# Editing an antibody interface against an AlpA-family regulator

The target is an AlpA-family transcriptional regulator from Rhodobacterales, or possibly one domain of it: MSAARPSLAAGERTAAAMLDLPVTAFRRLVSMGALPQACRIGEFERWRIDDLRAILDGTAALPNEDFEI

The starting binder is an antibody Fv with these heavy-chain and light-chain sequences: VH: EVQLVQSGAEVKKPGASVKVSCKASGYTFTFYIVHWVRQAPGQGLEWIGGINPLFGTTKYRQKFQGRVTMTADTSTSTVYMELSSLRSEDTAVYYCARLHFYIEDDTGVFMTDVWGQGTLVTVSS VL: DVQVTQSPSSLSASVGDRVTITCRSSQSLDDPDVFSDLSWYLHKPGKAPQLLIYEVSNRFSGVPDRFSGSGSGTDFTLTISSLQPEDFATYYCMQQVGQTLTFGQGTKVEIK

Structure prediction before any mutation:
């Protein structure tokens, strides 16, 4: 029995796929600052999984009604 | 209704700092970048920088790098812009503006659609 | 830094005139991986700027049909087909490249 070690980071293709985005759309979101820049690990660029979850958690929140107190 | 409401006018002496607030309502605060833009008397619009409230990441125009700090407080849905080492040429109306965003057909559409009412900052001896 | 130059800096016009404002950028929109957009704003004294045109040619909600945008590469145009009294204002183009916004210096449209 082996347990897979949870990933802390993902490469560009995997990060885009985890968000269900084409790689080109993912790159544009990074370029405009909607997503953070990659961490550099040696010659590799990786996105933190926690940052990808934060995006989804923010977008998964249902908005309240359009007026405020 | 989507609103950005800014703090009131400020009068400062040269060398001081100013911190302007921009309170968002009517939308999910962490979804959208907020930009700061100013207009000095007799001048055009000038971009200062922007902040992603979700990550706290910022980008500043190079001429303000080292003098400007932008922060976001998600608990109050408020963005702050602090400008230090004030000079007379920093006298301006300062605006915050939301970068609205949606994706359809794999292409993002971005527009600065909602602006705060502006905050006059006057720097005088 | 990206530079954006508007022309003219000011103009005088009468109600009913066709007005054309141009915007020239030092950086072309030619990298598909970098977000870039060109938009137009109207600004009147004492009021916040108002979005007119986004994505070069799309009118923002509620903007009258007399406003139109066009252009590609480094050259862009805002046209007001028949100037109305409420259109006397200062107009700005703005280019976004990645995270950076750059405004043109503005075009003041004054009543003749």
């Amino acid at each position: 029995m082996s347990a897979a070690r949870p990933s802390l980071a993902a490469g560009e293709r995997t990060a885009a796929a985890m968000l269900d985005l084409p790689v080109t759309a993912f790159r544009r979101l990074v370029s405009m600052g909607a997503l953070p820049q990659a961490c550099r690990i040696g010659e590799f660029e990786r996105w933190r999984i926690d940052d990808l979850r934060a995006i989804l958690d923010g977008t998964a929140a249902l908005p309240n009604e359009d007026f405020e107190i | 209704e989507v609103q950005l409401v800014q703090s009131g006018a400020e009068v400062k002496k040269p060398g001081a700092s100013v911190k302007v607030s921009c309170k968002a309502s009517g939308y999910t605060f962490t979804f959208y970048i907020v930009h700061w833009v100013r207009q000095a008397p007799g001048q055009g619009l000038e971009w200062i920088g922007g902040i992603n409230p979700l990550f706290g990441t910022t980008k500043y125009r190079q001429k303000f790098q080292g003098r400007v700090t932008m922060t976001a407080d998600t608990s109050t849905s408020t963005v702050y812009m602090e400008l230090s080492s004030l000079r007379s040429e920093d006298t301006a109306v300062y605006y915050c503006a939301r970068l609205h965003f949606y994706i359809e057909d794999d292409t993002g559409v971005f527009m600065t659609d909602v602006w705060g009412q502006g905050t006059l900052v006057t720097v005088s001896s | 830094d990206v530079q954006v130059t508007q022309s003219p800096s000011s103009l005088s016009a009468s109600v009913g005139d066709r007005v054309t404002i141009t915007c020239r950028s030092s950086q072309s929109l030619d990298d598909p991986d970098v977000f870039s957009d060109l938009s137009w704003y109207l600004h009147k004294p004492g009021k916040a700027p108002q979005l007119l045109i986004y994505e070069v040619s799309n009118r923002f909600s509620g903007v009258p049909d007399r406003f139109s945008g066009s252009g590609s590469g480094t050259d862009f145009t805002l046209t007001i087909s028949s100037l109305q009294p409420e259109d006397f204002a200062t107009y700005y183009c703005m280019q976004q490249v990645g995270q950076t916004l750059t405004f043109g210096q503005g075009t003041k449209v004054e009543i003749k």

Numbering runs sequentially along each chain and follows no antibody scheme. However plausible they look, the structures and binding effects described here are computed predictions, and none has been measured.

The site includes a target helix carrying Arg27, Arg28, Leu29, Ser31 and Met32, the following loop through Gly33, Ala34 and Pro36, and a later stretch from Asp51 onward. The light chain meets the helix through CDR-L1 and CDR-L3. Heavy-chain CDR-H3 also lies against it, while CDR-H1 and CDR-H2 cover the loop and the later stretch.

## The target's Ser31 and the adjoining loop

The first design changes light-chain phenylalanine 35 to leucine. The phenylalanine rests against target Arg28 and Met32, and its backbone hydrogen-bonds to Ser31. With leucine, predicted binding comes out weaker than for the starting design, which remains the incumbent, the best design so far. The model finds no reliable placement for this variant, so we can only infer that a smaller, branched side chain is a poor substitute for the flat ring.

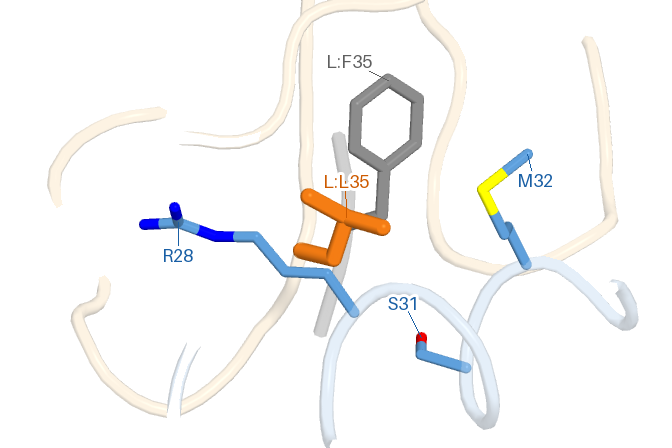
Light-chain phenylalanine 35 to leucine beside target Arg28, Ser31 and Met32, with the old side chain gray, the new one orange and target residues blue. In every panel, a dashed line is a polar contact in that particular model; some don't hold up in repeat predictions, and the text doesn't count them.

Next comes heavy-chain asparagine 52 to alanine, at a CDR-H2 residue that hydrogen-bonds to the backbone of target Gly33 and Ala34. The predicted verdict on this variant is an impaired binder. Its bound geometry is too uncertain to read, but a methyl group cannot supply the amide's hydrogen bonds, and their loss is the likely cost.

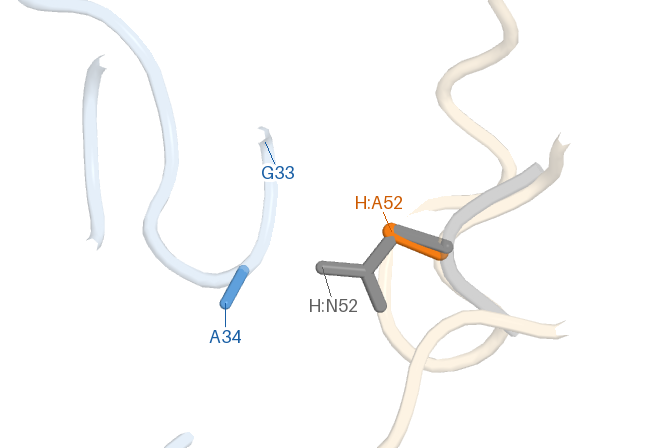
Heavy-chain asparagine 52 to alanine beside target Gly33 and Ala34.

## Heavy-chain contacts with target Thr59 and Leu29

In CDR-H1, a design changes heavy-chain phenylalanine 31 to tyrosine. The original ring lies against target Gly58 and Thr59. If tested, this design should come out level with the incumbent. Tyrosine keeps both contacts, while heavy-chain Leu54 loses touch with target Ala54. The added hydroxyl seems to offer little.

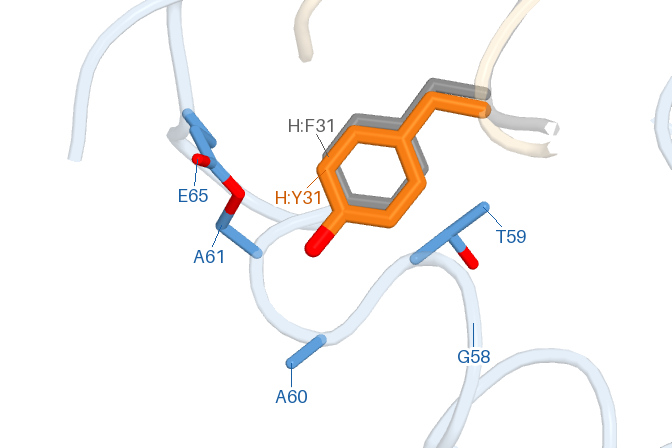
Heavy-chain phenylalanine 31 to tyrosine near target Gly58, Thr59 and Ala60.

Changing heavy-chain phenylalanine 31 to leucine removes that ring from target Gly58 and Thr59 altogether. Here the computed binding verdict is neutral. Leucine touches only Thr59, suggesting that neither aromaticity nor the Gly58 contact matters much.

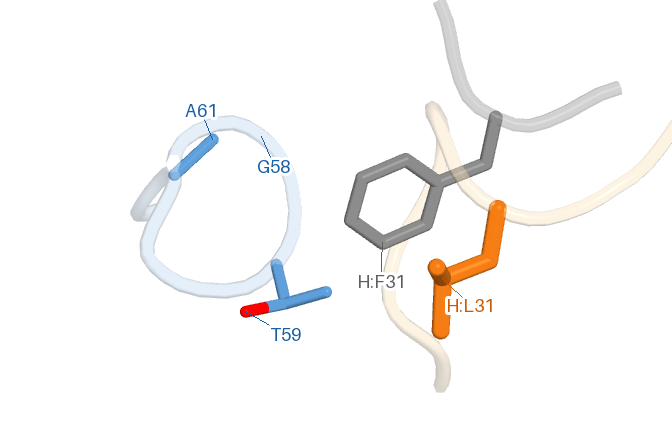
Heavy-chain phenylalanine 31 to leucine near target Gly58, Thr59 and Ala61.

In CDR-H3, heavy-chain phenylalanine 110 to tryptophan enlarges a ring that sits on target Leu29 and Met32. With tryptophan, modelled binding comes out about equal to the incumbent's. The new ring meets the same hydrophobic pair, and heavy-chain Ile33 loses its contact with Met32. The extra surface apparently brings no net benefit.

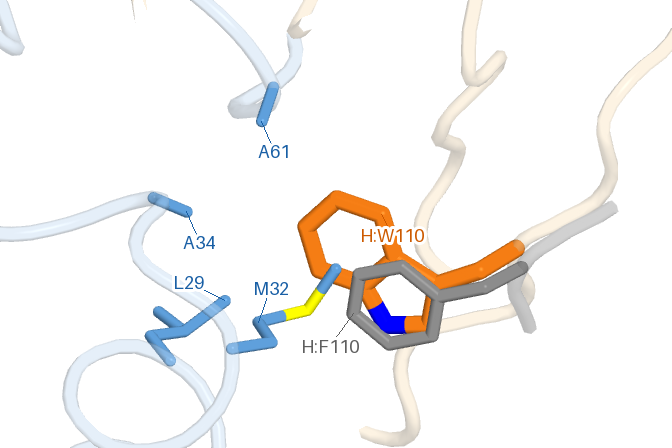
Heavy-chain phenylalanine 110 to tryptophan beside target Leu29, Met32 and Ala34.

Another design changes heavy-chain phenylalanine 31 to arginine, replacing the ring on target Gly58 and Thr59 with a flexible, charged side chain. The prediction is an improved binder, and it becomes the incumbent. Arginine leans on Thr59, while heavy-chain Leu54 parts from target Ala54. These contacts do not explain the gain. Possibly this position suits a well-hydrated side chain better than a largely hydrophobic one.

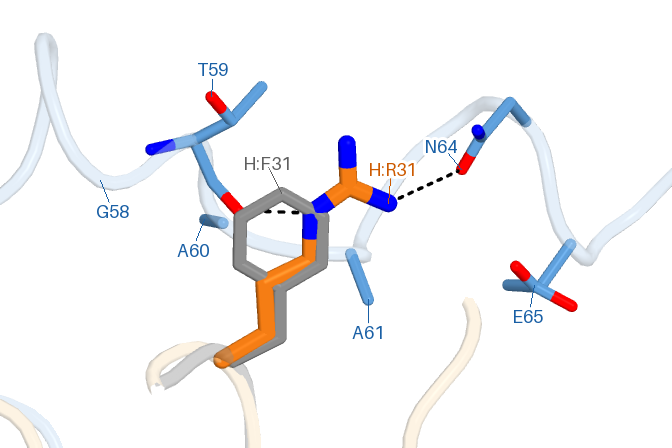
Heavy-chain phenylalanine 31 to arginine near target Gly58, Thr59 and Glu65, with the old binder laid onto the new pose.

Heavy-chain arginine 31 to serine then shortens the side chain touching target Thr59 and removes its charge. In a test, it would be expected to match the incumbent. Serine only grazes Thr59, so length and charge both appear dispensable, consistent with a general preference for hydrophilic residues here. Arg31 is carried forward.

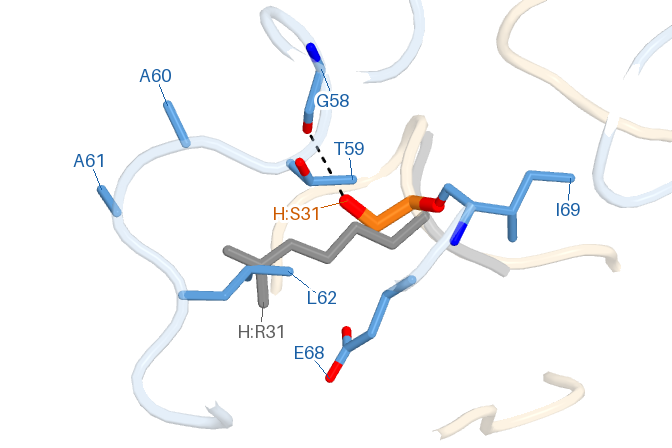
Heavy-chain arginine 31 to serine near target Gly58, Thr59 and Ala60.

## The light chain along the target helix

Light-chain aspartate 33 to tyrosine replaces a CDR-L1 residue that lies against target Arg27 and forms a salt bridge with it. For this edit, the predicted effect on binding is neutral. Tyrosine gives up the salt bridge but contacts both Thr24 and Arg27 of the target, so broader packing may offset the lost charge pair. Asp33 stays in the light chain.

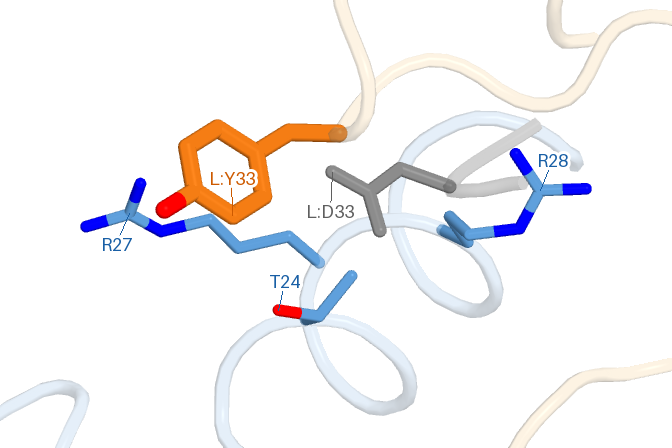
Light-chain aspartate 33 to tyrosine beside target Thr24, Arg27 and Arg28.

In CDR-L3, the edit is light-chain glutamine 99 to valine. Glutamine touches target Met32 and Gly33 and shares a backbone-to-backbone hydrogen bond with Ser31. With valine, computed binding comes out weaker than for the incumbent. The hydrogen bond and Met32 contact survive, but the Gly33 contact disappears. Valine is probably too short to follow the target from its helix into the loop.

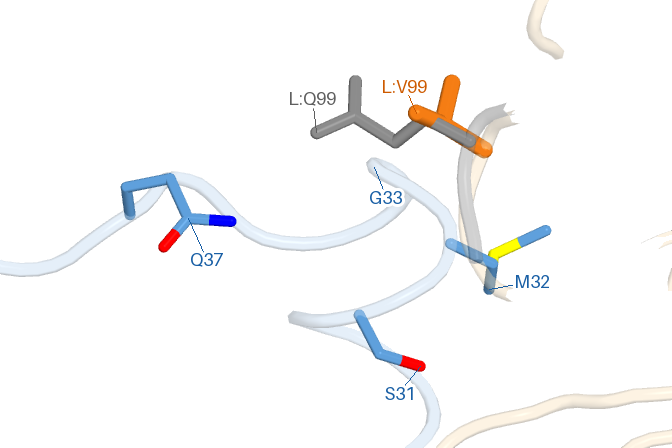
Light-chain glutamine 99 to valine beside target Ser31, Met32 and Gly33.

Light-chain proline 32 to glutamine alters a CDR-L1 residue whose backbone hydrogen-bonds to target Arg28. The modelled verdict is an equivalent binder, and proline stays. Glutamine makes the same bond, which plausibly explains the tolerance: either residue can offer a backbone carbonyl.

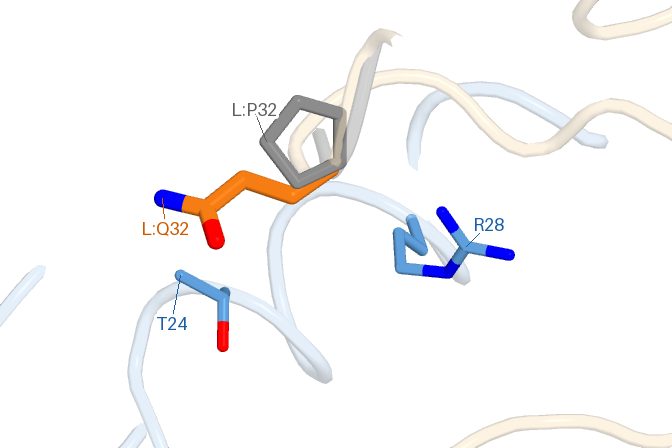
Light-chain proline 32 to glutamine near target Thr24 and Arg28.

## Heavy-chain packing around target Ile55 and Met32

In CDR-H2, heavy-chain leucine 54 to arginine puts a charged residue where leucine touches target Ile55. If tested, it should finish level with the incumbent. Arginine reaches both Ala54 and Ile55 of the target, and its hydrocarbon stem may stand in for leucine. The incumbent keeps its leucine.

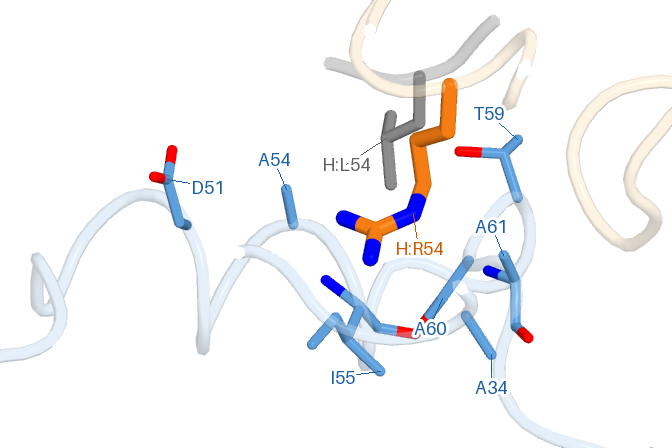
Heavy-chain leucine 54 to arginine near target Asp51, Ala54 and Ile55.

The next design changes heavy-chain phenylalanine 101 to tyrosine. This CDR-H3 ring touches target Leu29 in the starting model but has no consistent partner in the incumbent. The predicted binding verdict is favorable, and Tyr101 joins Arg31 in a new incumbent. Tyrosine settles against target Met32 and Ala34, and heavy-chain Arg98 gains a salt bridge to target Asp66. The hydroxyl may favor a better-seated ring, although no hydrogen bond from it to the target is evident.

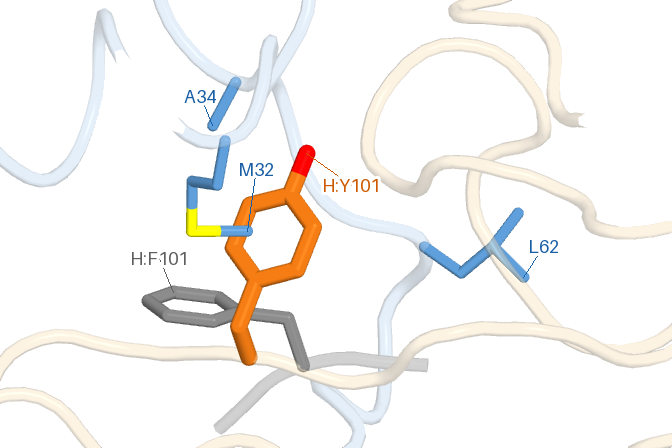
Heavy-chain phenylalanine 101 to tyrosine beside target Met32, Ala34 and Leu62.

Heavy-chain phenylalanine 110 to alanine cuts the side chain on target Leu29 and Met32 down to a methyl group. With alanine, predicted binding comes out stronger than for the incumbent, so this edit is carried forward too. Alanine only brushes Met32. Elsewhere, heavy-chain Ile33 leaves Met32, heavy-chain Arg98 loses its salt bridge to target Asp66, and heavy-chain Arg31 loses a hydrogen bond to the target's Thr59 backbone. Such losses cannot account for a gain. One possibility is that removing the ring eases crowding now that heavy-chain Tyr101 also lies on Met32.

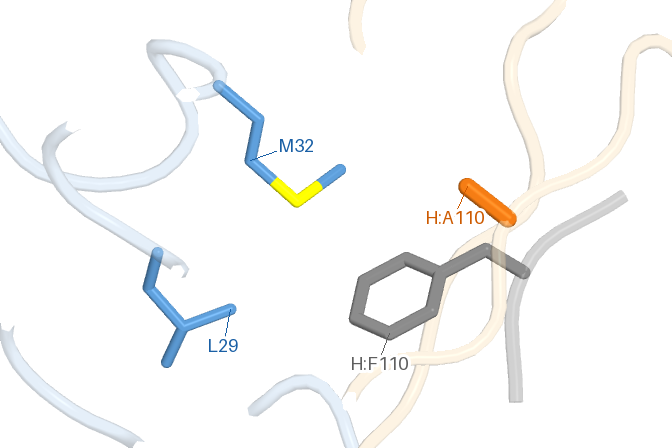
Heavy-chain phenylalanine 110 to alanine beside target Leu29 and Met32.

Heavy-chain tyrosine 101 to threonine keeps a hydroxyl but removes the ring lying on target Met32 and Ala34. If tested, this design should fall behind the incumbent. Threonine makes only glancing contact with Met32 and misses Ala34. Since phenylalanine also ranks below tyrosine, the position seems to favor ring and hydroxyl together.

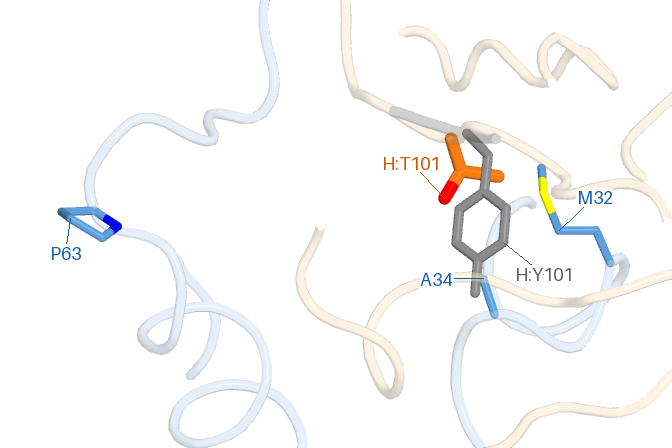
Heavy-chain tyrosine 101 to threonine near target Met32, Ala34 and Pro63.

## The CDR-L1 and CDR-L3 loops

Light-chain proline 32 to glutamine now appears alongside the edited CDR-H3, with the proline backbone still bonded to target Arg28. The computed verdict is an equivalent binder. Glutamine preserves that bond, again suggesting that the side chain matters little, and proline remains.

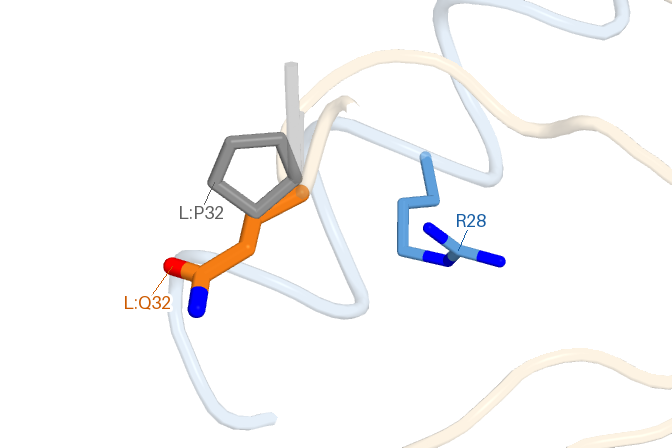
Light-chain proline 32 to glutamine beside target Arg28.

Light-chain glycine 98 to threonine adds a branched side chain where CDR-L3 just skims target Ser31 and Met32. For this edit, the predicted effect on binding is unfavorable. Threonine presses on Ser31, but neighboring light-chain Gln99 loses its backbone hydrogen bond to that residue. The added bulk probably nudges the two backbones out of alignment.

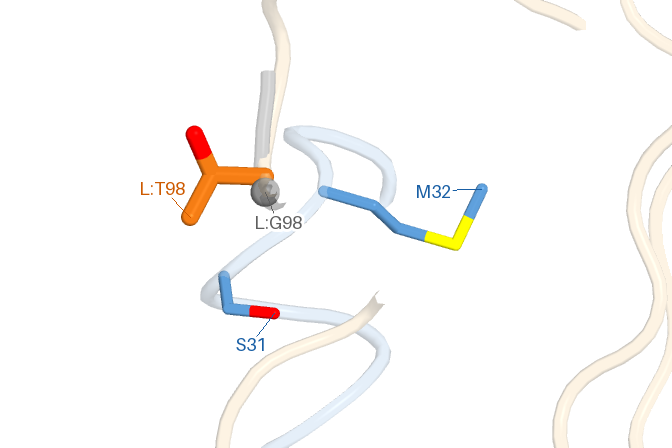
Light-chain glycine 98 to threonine beside target Ser31 and Met32.

Light-chain serine 36 to threonine adds a methyl group to a CDR-L1 residue with no lasting target contact. With threonine, modelled binding comes out about equal to the incumbent's, so serine stays. The antibody shifts on the target, but threonine finds no regular partner either, which may be why the edit matters little.

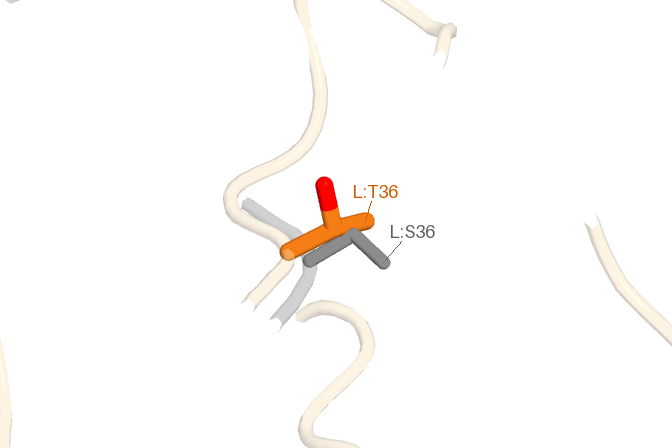
Light-chain serine 36 to threonine, with no target residue near enough to draw.

## The interface as a whole

The best design carries three heavy-chain edits, phenylalanine 31 to arginine, phenylalanine 101 to tyrosine and phenylalanine 110 to alanine: VH: EVQLVQSGAEVKKPGASVKVSCKASGYTFTRYIVHWVRQAPGQGLEWIGGINPLFGTTKYRQKFQGRVTMTADTSTSTVYMELSSLRSEDTAVYYCARLHYYIEDDTGVAMTDVWGQGTLVTVSS VL: DVQVTQSPSSLSASVGDRVTITCRSSQSLDDPDVFSDLSWYLHKPGKAPQLLIYEVSNRFSGVPDRFSGSGSGTDFTLTISSLQPEDFATYYCMQQVGQTLTFGQGTKVEIK

It is predicted to bind far better than the starting design, with moderate confidence in the modelled interface. In this model, heavy-chain Arg31 touches target Ala60 and forms a salt bridge with Glu65, while heavy-chain Tyr102 and Ile103 reach target Phe67 and Pro63, respectively.

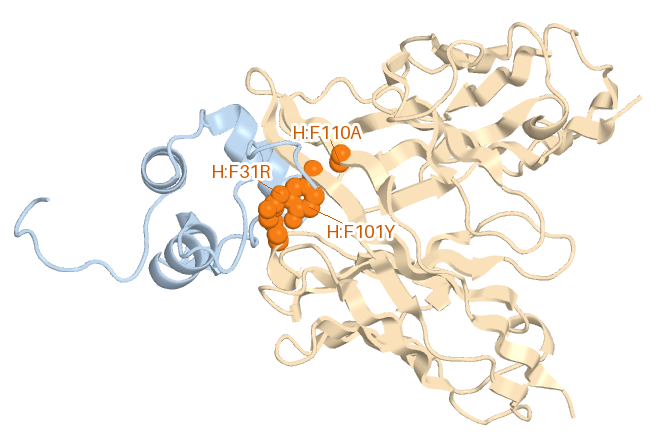
The final complex, with the target pale blue, the binder pale orange and side chains that differ from the start as orange spheres.

The predictions favor a binder that fits closely around target Ser31 through Ala34. On the heavy chain, that means an asparagine at 52 to hydrogen-bond to the target backbone and a tyrosine at 101 to cover Met32 and Ala34. On the light chain, it means an aromatic ring at 35, the reach of glutamine at 99 and a glycine at 98 that leaves the neighboring backbone bond intact. Avoid shrinking those four side chains or adding bulk at the glycine.

Elsewhere, the predictions favor a hydrophilic residue at heavy-chain 31 and, at least alongside Tyr101, a small one at heavy-chain 110. Heavy-chain 54 and light-chain 32, 33 and 36 tolerate the substitutions tried. Heavy-chain Phe55 covers target Pro36, Asp51 and Ile55 in both the starting and final models, though no edit tests its contribution.